Sequence variants of a nanobody against the RNA-binding protein KhpA

The target is the RNA-binding protein KhpA: MTETNLETLIRTLVTPLVKHPDAVRITESETDRYHRYVLDVHPADVGRVIGRQGHVASALRTVVEGMRSKRPNSKKVRLVINDHRH

The starting nanobody, numbered sequentially along its chain, is: QVQLVESGGGLVQAGGSLRLSCAASGRTSSILLTGWYRQAPGKQRELVAAIASNGSTAYGDFVKGRFTISRGNAKNTVYLQMNSLSVEDTAVYYCAALDLRALLLGVPTEGGFNYWGQGTQVTVSS

Predicted starting complex, target first:
Amino acid sequence: MTETNLETLIRTLVTPLVKHPDAVRITESETDRYHRYVLDVHPADVGRVIGRQGHVASALRTVVEGMRSKRPNSKKVRLVINDHRH
Amino acid sequence: QVQLVESGGGLVQAGGSLRLSCAASGRTSSILLTGWYRQAPGKQRELVAAIASNGSTAYGDFVKGRFTISRGNAKNTVYLQMNSLSVEDTAVYYCAALDLRALLLGVPTEGGFNYWGQGTQVTVSS
């Protein structure tokens, strides 16, 4: 059976973008309306994941949020990229 | 550069099946994700399915288990198996690829993808 794990998809897309792949963390939470995936990366990699004018982050969100797992009754997906900039 | 060519579209009766193919050529070694979009007349383009370089798959919510994305043995061809088709599945289906090299060089994306095929028509008759 095909794995329906969006965490694995996100990790696969992000790992080649970063210098510290072992610092990639994906935390899941569920609200009434959304299945949220919160992406954390090493602080030195935040700029790589965001990209100039946010274009990398925009592409990642568009793809990930366009998906649902094959599980029945899956909620709409949100990708949150944790930006530690002050 | 990556070129994507779709094939396998056509006319099919409701309830039937169809298999689309997407052949990738050019600099394909850095493709992270290959996917299918569709666009029906008067509707916005919608993401159907995607397959990542590690084989992970994901589907749009309307698919409801009817479609399966897979990769061929040579890894330059991606398939969309469409079962239990209905009139609502009538659309132009586009193959698209997200390429790591293009993304890092700042090549624009549309719908999350850098490269797009020309599209193949799928028509489902009742």
């Amino acid at each position: 059976m095909t794995e329906t794990n969006l965490e694995t998809l996100i990790r696969t897309l992000v790992t080649p973008l970063v210098k510290h792949p072992d610092a990639v963390r994906i935390t899941e939470s569920e609200t009434d309306r959304y299945h949220r995936y919160v992406l954390d990366v090493h602080p030195a990699d935040v700029g790589r994941v965001i990209g100039r004018q946010g274009h990398v982050a925009s592409a990642l969100r568009t793809v990930v949020e366009g998906m649902r797992s094959k599980r029945p009754n899956s909620k709409k997906v949100r990708l949150v990229i944790n930006d530690h900039r002050h | 550069q990556v070129q994507l060519v779709e094939s396998g579209g056509g006319l099919v009766q409701a309830g039937g099946s169809l298999r689309l193919s997407c052949a990738a050529s050019g600099r394909t070694s850095s493709i992270l994700l290959t996917g299918w979009y569709r666009q029906a007349p008067g509707k916005q383009r919608e993401l159907v399915a995607a397959i990542a370089s590690n084989g992970s798959t994901a589907y749009g919510d309307f698919v409801k288990g009817r479609f399966t994305i897979s990769r061929g043995n040579a890894k330059n061809t991606v398939y969309l198996q469409m079962n239990s088709l209905s009139v609502e599945d009538t659309a132009v289906y586009y193959c698209a690829a997200l390429d790591l090299r293009a993304l890092l060089l700042g090549v624009p994306t549309e719908g999350g993808f850098n490269y797009w095929g020309q599209g193949t028509q799928v028509t489902v008759s009742s």

All structures and binding outcomes described here are computational predictions, and none comes from an assay.

The first mutant carries p.Asn114His in the nanobody's CDR3 loop, and its predicted affinity is higher than that of the starting design. Neither asparagine nor histidine keeps a steady hold on the target, so the effect is probably indirect. Elsewhere in the loop, Leu103 gives up a backbone hydrogen bond to target His55 and settles against target Leu17, while binder Pro108 comes to rest on His55. This mutant becomes the running best.

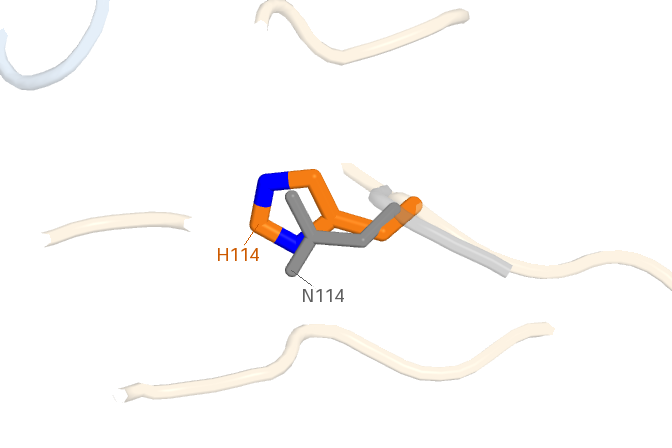
Close-up of p.Asn114His, with the old side chain gray and the new one orange; target residues, blue in close-ups, are too distant to be drawn here. These views use one predicted model apiece and draw its polar contacts as dashes; a bond that most other predictions lack is treated as absent in the text.

With p.Leu98Tyr, also in CDR3, the nanobody is predicted to bind far more weakly than the running best. The leucine only grazes target Leu13, whereas the tyrosine lies against both Leu13 and Val63. Binder Leu33 reaches target Leu9 and binder Leu103 recovers its hydrogen bond, but binder Leu47, Leu104 and Pro108 lose target Val63, Leu17 and His55, respectively. The bulky ring seems to make its contacts at a cost to the surrounding fit.

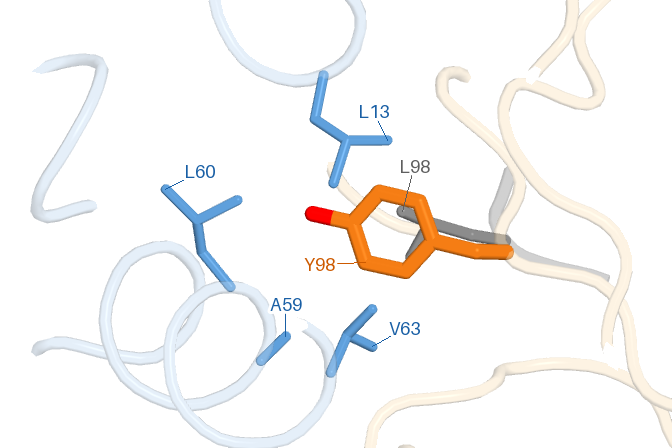
The replacement p.Leu98Tyr is shown with target Leu13, Ala59, Leu60 and Val63.

The CDR3 replacement p.Leu105Asp leaves predicted affinity about the same. The leucine has no lasting contact with KhpA, and the aspartate only brushes target Arg52. Opposite charges could pair in principle, but no salt bridge appears, and the replacement is not kept.

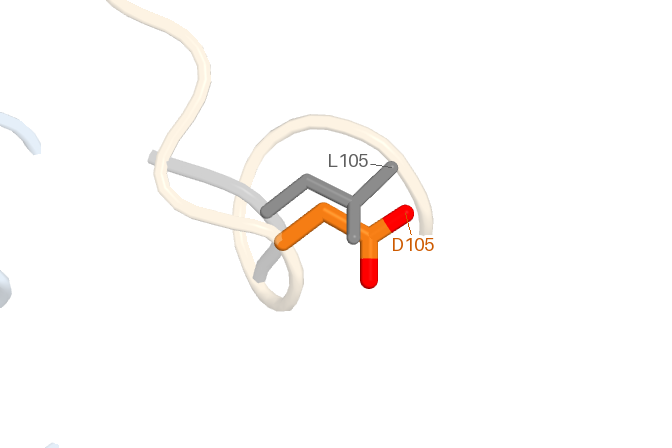
Close-up of p.Leu105Asp, with no target residue near enough to be drawn.

In CDR1, p.Leu32Lys is expected to give a much weaker binder. The leucine sits against target Leu13 and Pro16, a nonpolar patch on a helix. Lysine keeps only a faint touch on Leu13, and binder Leu103 also loses target Leu17. The likely reason is that a flexible chain with a charged tip, which is costly to remove from water, covers this patch poorly.

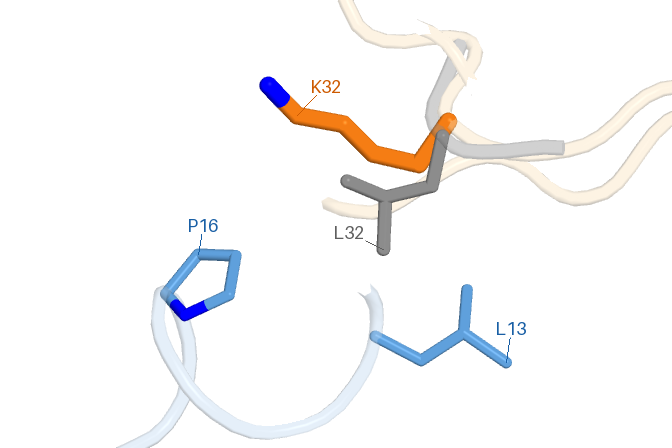
The site of p.Leu32Lys appears beside target Leu13 and Pro16.

Back in CDR3, p.Thr109Val lowers predicted affinity. Threonine and valine are nearly the same shape, with a methyl in valine standing where threonine has a hydroxyl, and both rest on target Ala59. The contacts do not explain the loss, although the hydroxyl may help the loop hold its shape or interact with water.

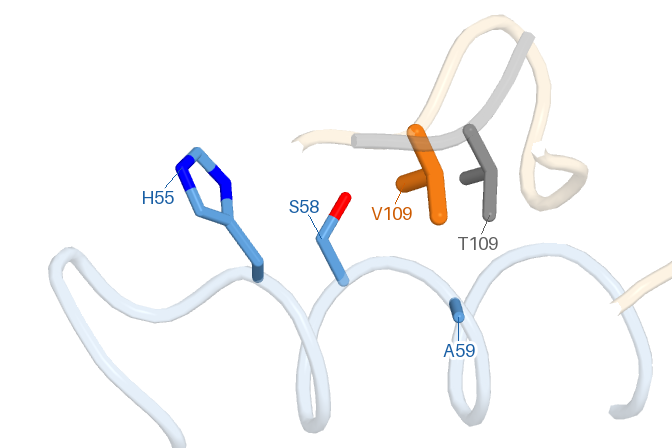
Target His55, Ser58 and Ala59 are drawn around p.Thr109Val.

The mutant p.Gly112Phe, again in CDR3, is far less likely to bind, by the model. The glycine lies just within reach of target Ala59, Thr62 and Val63, and with phenylalanine there the nanobody cannot be placed reliably on the target. Glycine has no side chain and can adopt backbone angles that are difficult for other residues, so a large ring may either collide with the helix or distort the loop.

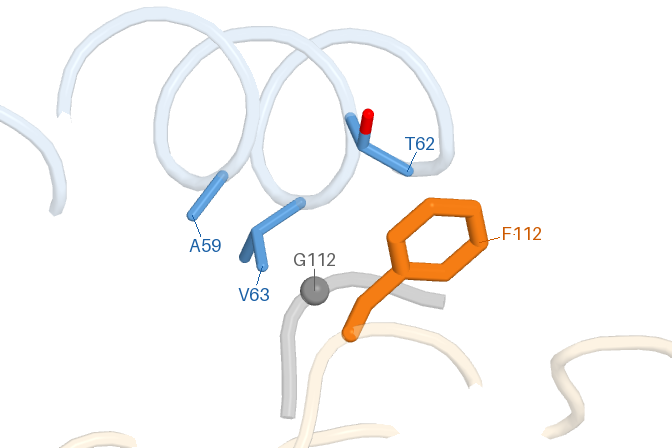
Close-up of p.Gly112Phe with target Ala59, Thr62 and Val63.

For the CDR3 pair p.Thr109Trp/p.Gly112Leu, predicted affinity is much lower. In the running best both positions face the helix around target Ala59, but the mutant has no dependable binding geometry from which to read new contacts. Both replacements add bulk, which makes crowding a plausible cause. Their separate shares are unknown, though the result agrees with the earlier loss at position 112.

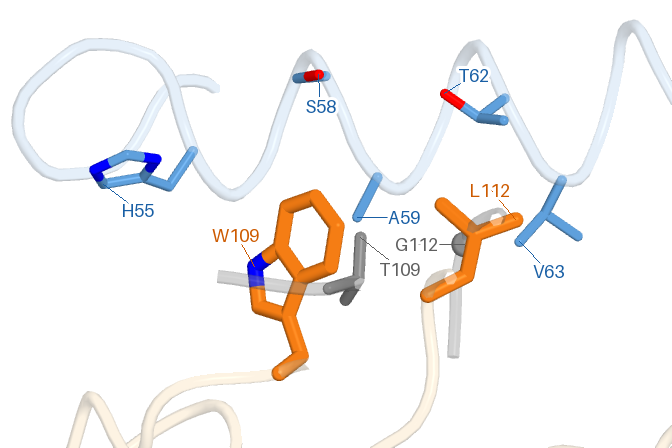
The pair p.Thr109Trp/p.Gly112Leu is shown with target His55, Ser58, Ala59, Thr62 and Val63.

A nanobody with p.Phe113Ile in CDR3 is predicted to bind more weakly. The phenylalanine ring leans on target Val63, while isoleucine makes no steady contact, and binder Leu47 loses Val63 as well. Being hydrophobic is evidently not enough here: the shorter, branched side chain appears to lack the necessary reach.

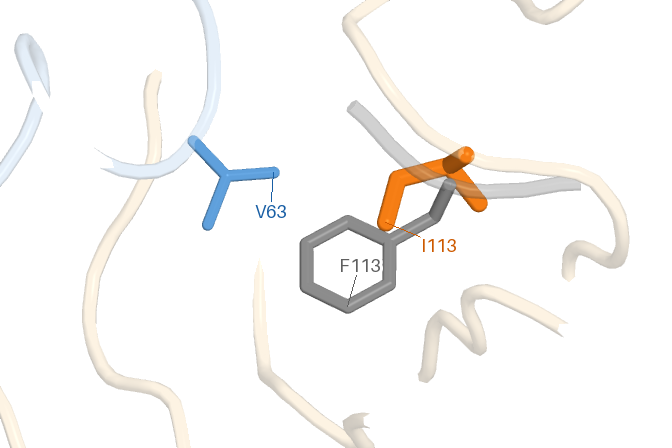
The replacement p.Phe113Ile appears next to target Val63.

Changing CDR2 and CDR3 together, p.Ala50Ser/p.Leu103Val is expected to be a far weaker binder. Beforehand, binder Ala50 just touches target Met67, and binder Leu103 fits against target Leu17 and Val56. Afterwards, the model finds no convincing arrangement of the complex. Serine brings a hydroxyl toward a nonpolar surface and valine shortens a side chain used for packing, so either or both could be responsible.

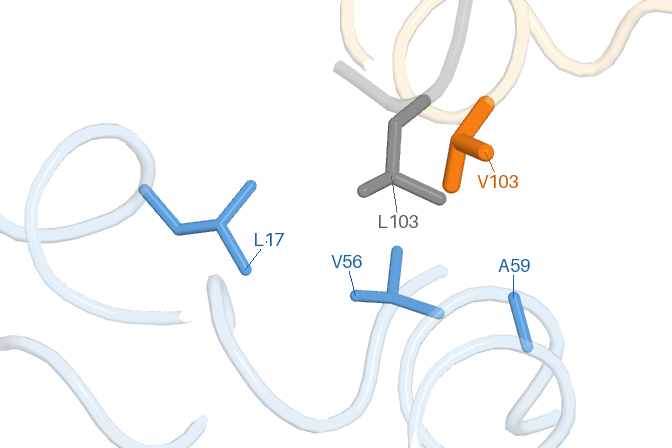
Close-up of p.Leu103Val with target Leu17, Val56 and Ala59.

With p.Leu104Arg in CDR3, the nanobody is predicted to bind more tightly. The leucine makes a nonpolar contact with target Leu17, and the arginine instead forms a hydrogen bond to the backbone of target Pro16. Carbonyl groups near the end of a helix often lack a partner within it, which may be why a long hydrogen-bond donor suits this spot. Arg104 joins His114 in the running best.

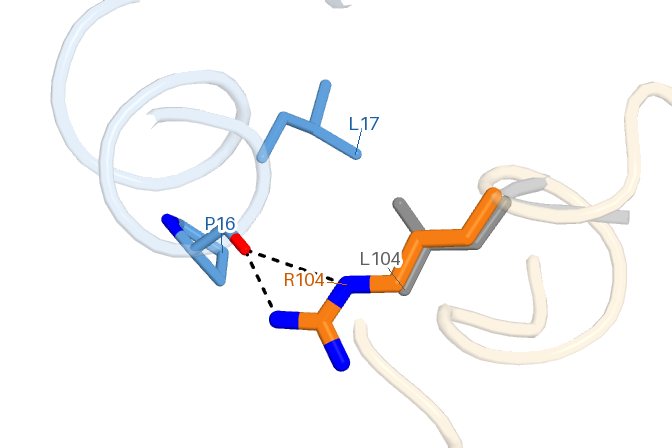
Target Pro16 and Leu17 are drawn beside p.Leu104Arg.

Predicted affinity is lower for p.Ala50Trp in CDR2. Where alanine scarcely reaches target Met67, tryptophan presses on both Met67 and Leu9. However, binder Leu33 loses target Val63, and framework Leu47 loses target Val63 and Gly66. The large indole ring may act as a wedge that holds its neighbors off the helix.

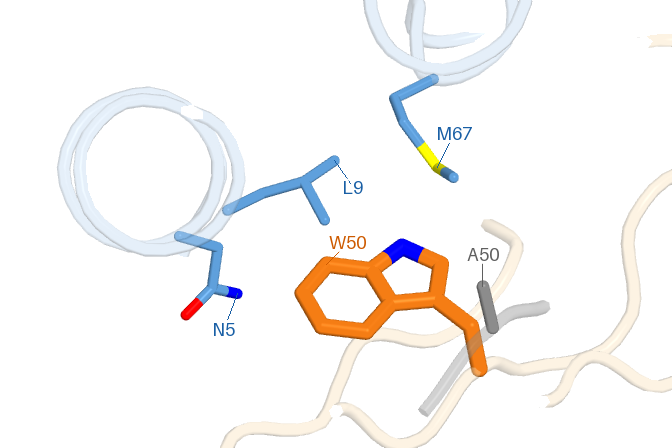
The replacement p.Ala50Trp is shown with target Asn5, Leu9 and Met67.

The CDR3 mutant p.Leu98Phe is expected to be a weaker binder than the running best. The ring goes beyond leucine's light touch on target Leu13 to pack against Leu13, Ala59 and Val63, and the nanobody shifts on the target. Binder Leu103 regains its backbone hydrogen bond to target His55, but binder Leu33 loses target Leu13 and Val63, and binder Leu47 also loses Val63. Since phenylalanine and tyrosine both fall short, aromatic bulk is a likelier shared cause than anything specific to tyrosine's hydroxyl.

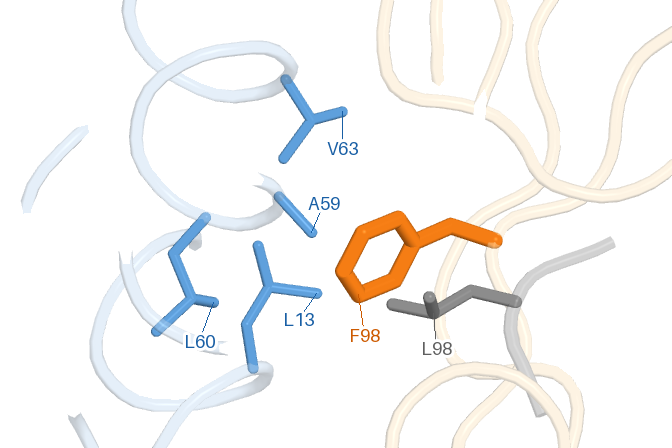
Close-up of p.Leu98Phe with target Leu13, Ala59, Leu60 and Val63.

In CDR2, p.Ala50Glu makes the nanobody less likely to bind, by the model. Glutamate skims target Leu9 and Val63 in addition to the Met67 that alanine approaches, but it packs firmly on none, and binder Leu47 loses Val63. A charge has no natural partner among these nonpolar side chains. Taken with the tryptophan result, this also suggests that position 50 has little room to spare.

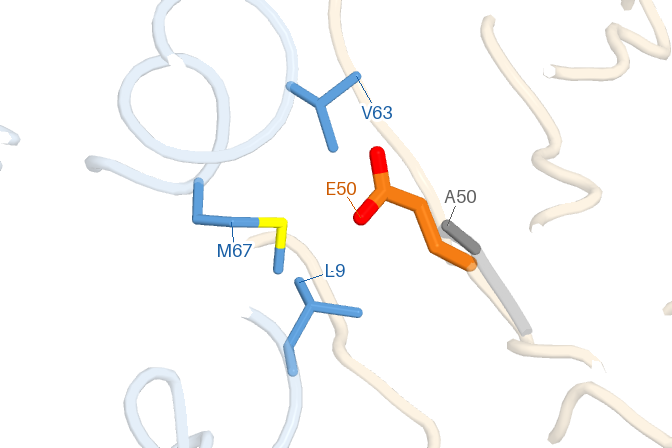
The site of p.Ala50Glu appears with target Leu9, Val63 and Met67.

The CDR2 replacement p.Ala58Ser is predicted to bind about as tightly as the running best. Alanine at this stage contacts target Leu9 and Met67, and serine retains only Met67. The position seems to tolerate a small polar group, and its contact with Leu9 appears dispensable. The running best is unchanged.

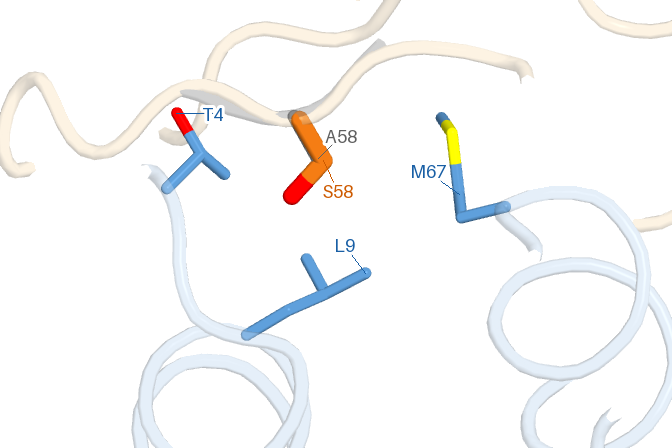
Target Thr4, Leu9 and Met67 are drawn around p.Ala58Ser.

The mutant p.Leu33Ile/p.Gly112Asn, which alters CDR1 and CDR3, has far lower predicted affinity. In the running best, binder Leu33 spans target Leu13 and Val63 and binder Gly112 lies close to the helix bearing Val63; the mutant's placement is too uncertain to assign contacts. Every mutant that replaces Gly112 shares this result, which casts suspicion on the asparagine. Still, isoleucine branches closer to the backbone than leucine and may contribute too.

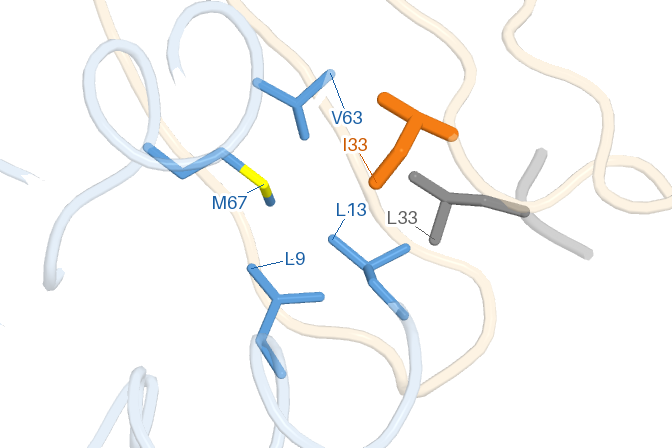
Close-up of p.Leu33Ile with target Leu9, Leu13, Val63 and Met67.

With p.Asn54Ile in CDR2, predicted affinity is essentially unchanged. The asparagine only lightly touches target Thr12 in the running best, and isoleucine packs against it. Threonine offers both a hydroxyl and a methyl, which may let it accept polar and nonpolar neighbors about equally. Asn54 stays.

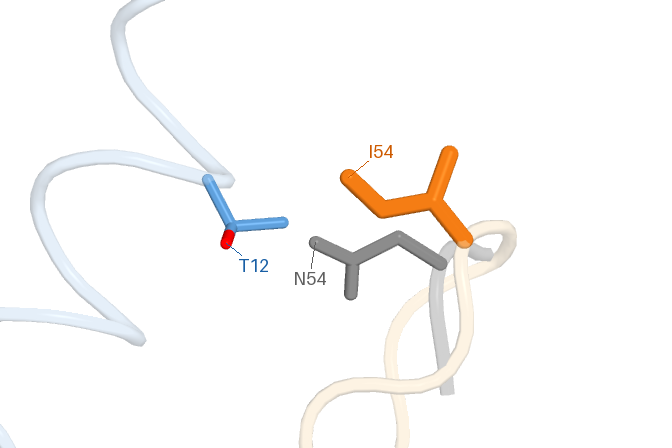
The replacement p.Asn54Ile appears next to target Thr12.

The CDR3 mutant p.Arg104Lys is expected to bind about as well as the running best. Lysine preserves the hydrogen bond to the backbone of target Pro16 and adds packing against target Leu17, with no clear benefit. This supports the idea that the position favors a long, positively charged donor, whichever of the two it is. Arginine is retained.

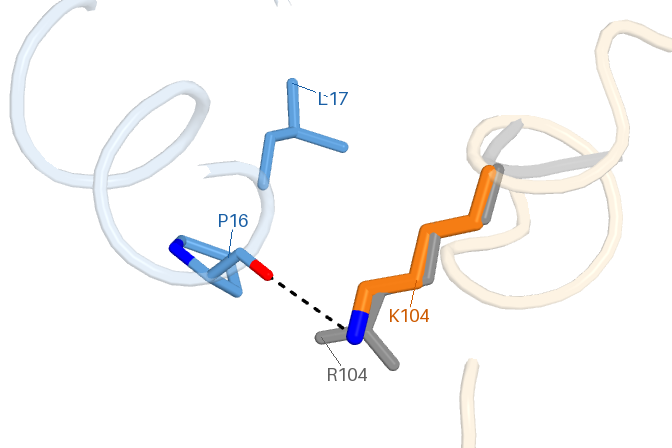
Close-up of p.Arg104Lys with target Pro16 and Leu17.

Combining CDR2 and CDR3 replacements, p.Ala58Gly/p.Leu103Phe is expected to be a stronger binder, and both are kept. Phe103 holds leucine's contacts with target Leu17 and Val56 and extends to target Leu60. Gly58 draws back to a light touch on target Leu9 and Met67, while binder Ser56 now meets Leu9. Binder Tyr59 trades a backbone hydrogen bond to target Thr4 for one to the backbone of target Arg68. Binder Lys64 is no longer near the like charge of target Arg71, and binder Leu100 loses target Leu17. Fuller hydrophobic packing by the ring and a resettled CDR2 are both plausible causes, but neither replacement is tested alone.

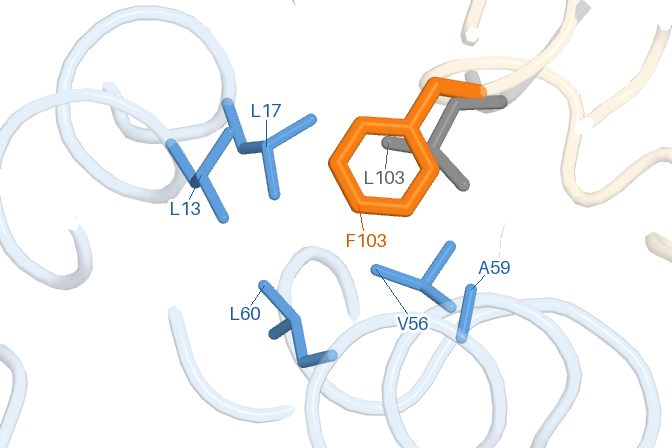
The replacement p.Leu103Phe is shown with target Leu13, Leu17, Val56, Ala59 and Leu60.

The best design of the series carries p.Ala58Gly/p.Leu103Phe/p.Leu104Arg/p.Asn114His. Its predicted affinity is far higher than that of the starting nanobody, and its interface is modelled with confidence. Its sequence is: QVQLVESGGGLVQAGGSLRLSCAASGRTSSILLTGWYRQAPGKQRELVAAIASNGSTGYGDFVKGRFTISRGNAKNTVYLQMNSLSVEDTAVYYCAALDLRAFRLGVPTEGGFHYWGQGTQVTVSS

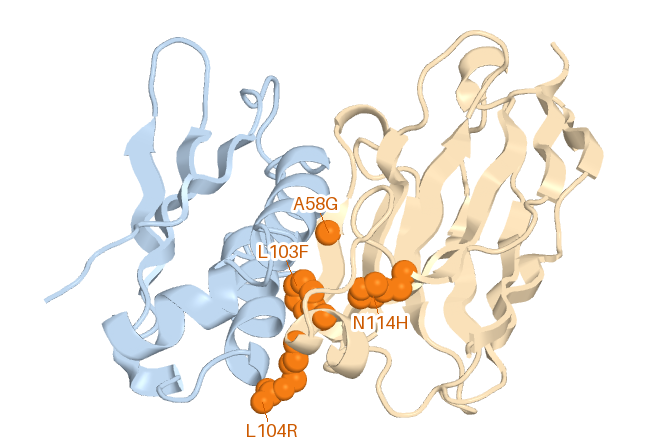
The whole final complex is shown with the target pale blue, the binder pale orange and the side chains that differ from the start as orange spheres.

The predictions favor a binder that covers KhpA's nonpolar helical surface with closely fitted hydrophobic side chains. Binder Leu32 and Leu100 cover the patch formed by target Leu13 and Pro16, and binder Leu33, Leu47 and Phe113 gather around target Val63, with Leu47 extending to target Gly66 and Met67. Phenylalanine at binder position 103, favored in combination with Gly58, reaches target Leu17, Val56 and Leu60. Polar contacts complete the interface: arginine or lysine at 104 bonds to the backbone of target Pro16, and binder Tyr59 pairs its backbone with that of target Arg68. Histidine is preferred to asparagine at 114 and threonine to valine at 109, for reasons their own contacts do not reveal, while positions 54, 58 and 105 tolerate the replacements tried.

The predictions also favor keeping the binder compact where space seems tight, with alanine at 50, leucine rather than an aromatic ring at 98, and glycine at 112. They argue against putting a lysine's charge at 32 or shortening Phe113. A larger side chain that gains contacts of its own can still lower predicted affinity, especially when its neighbors lose their hold on target Val63.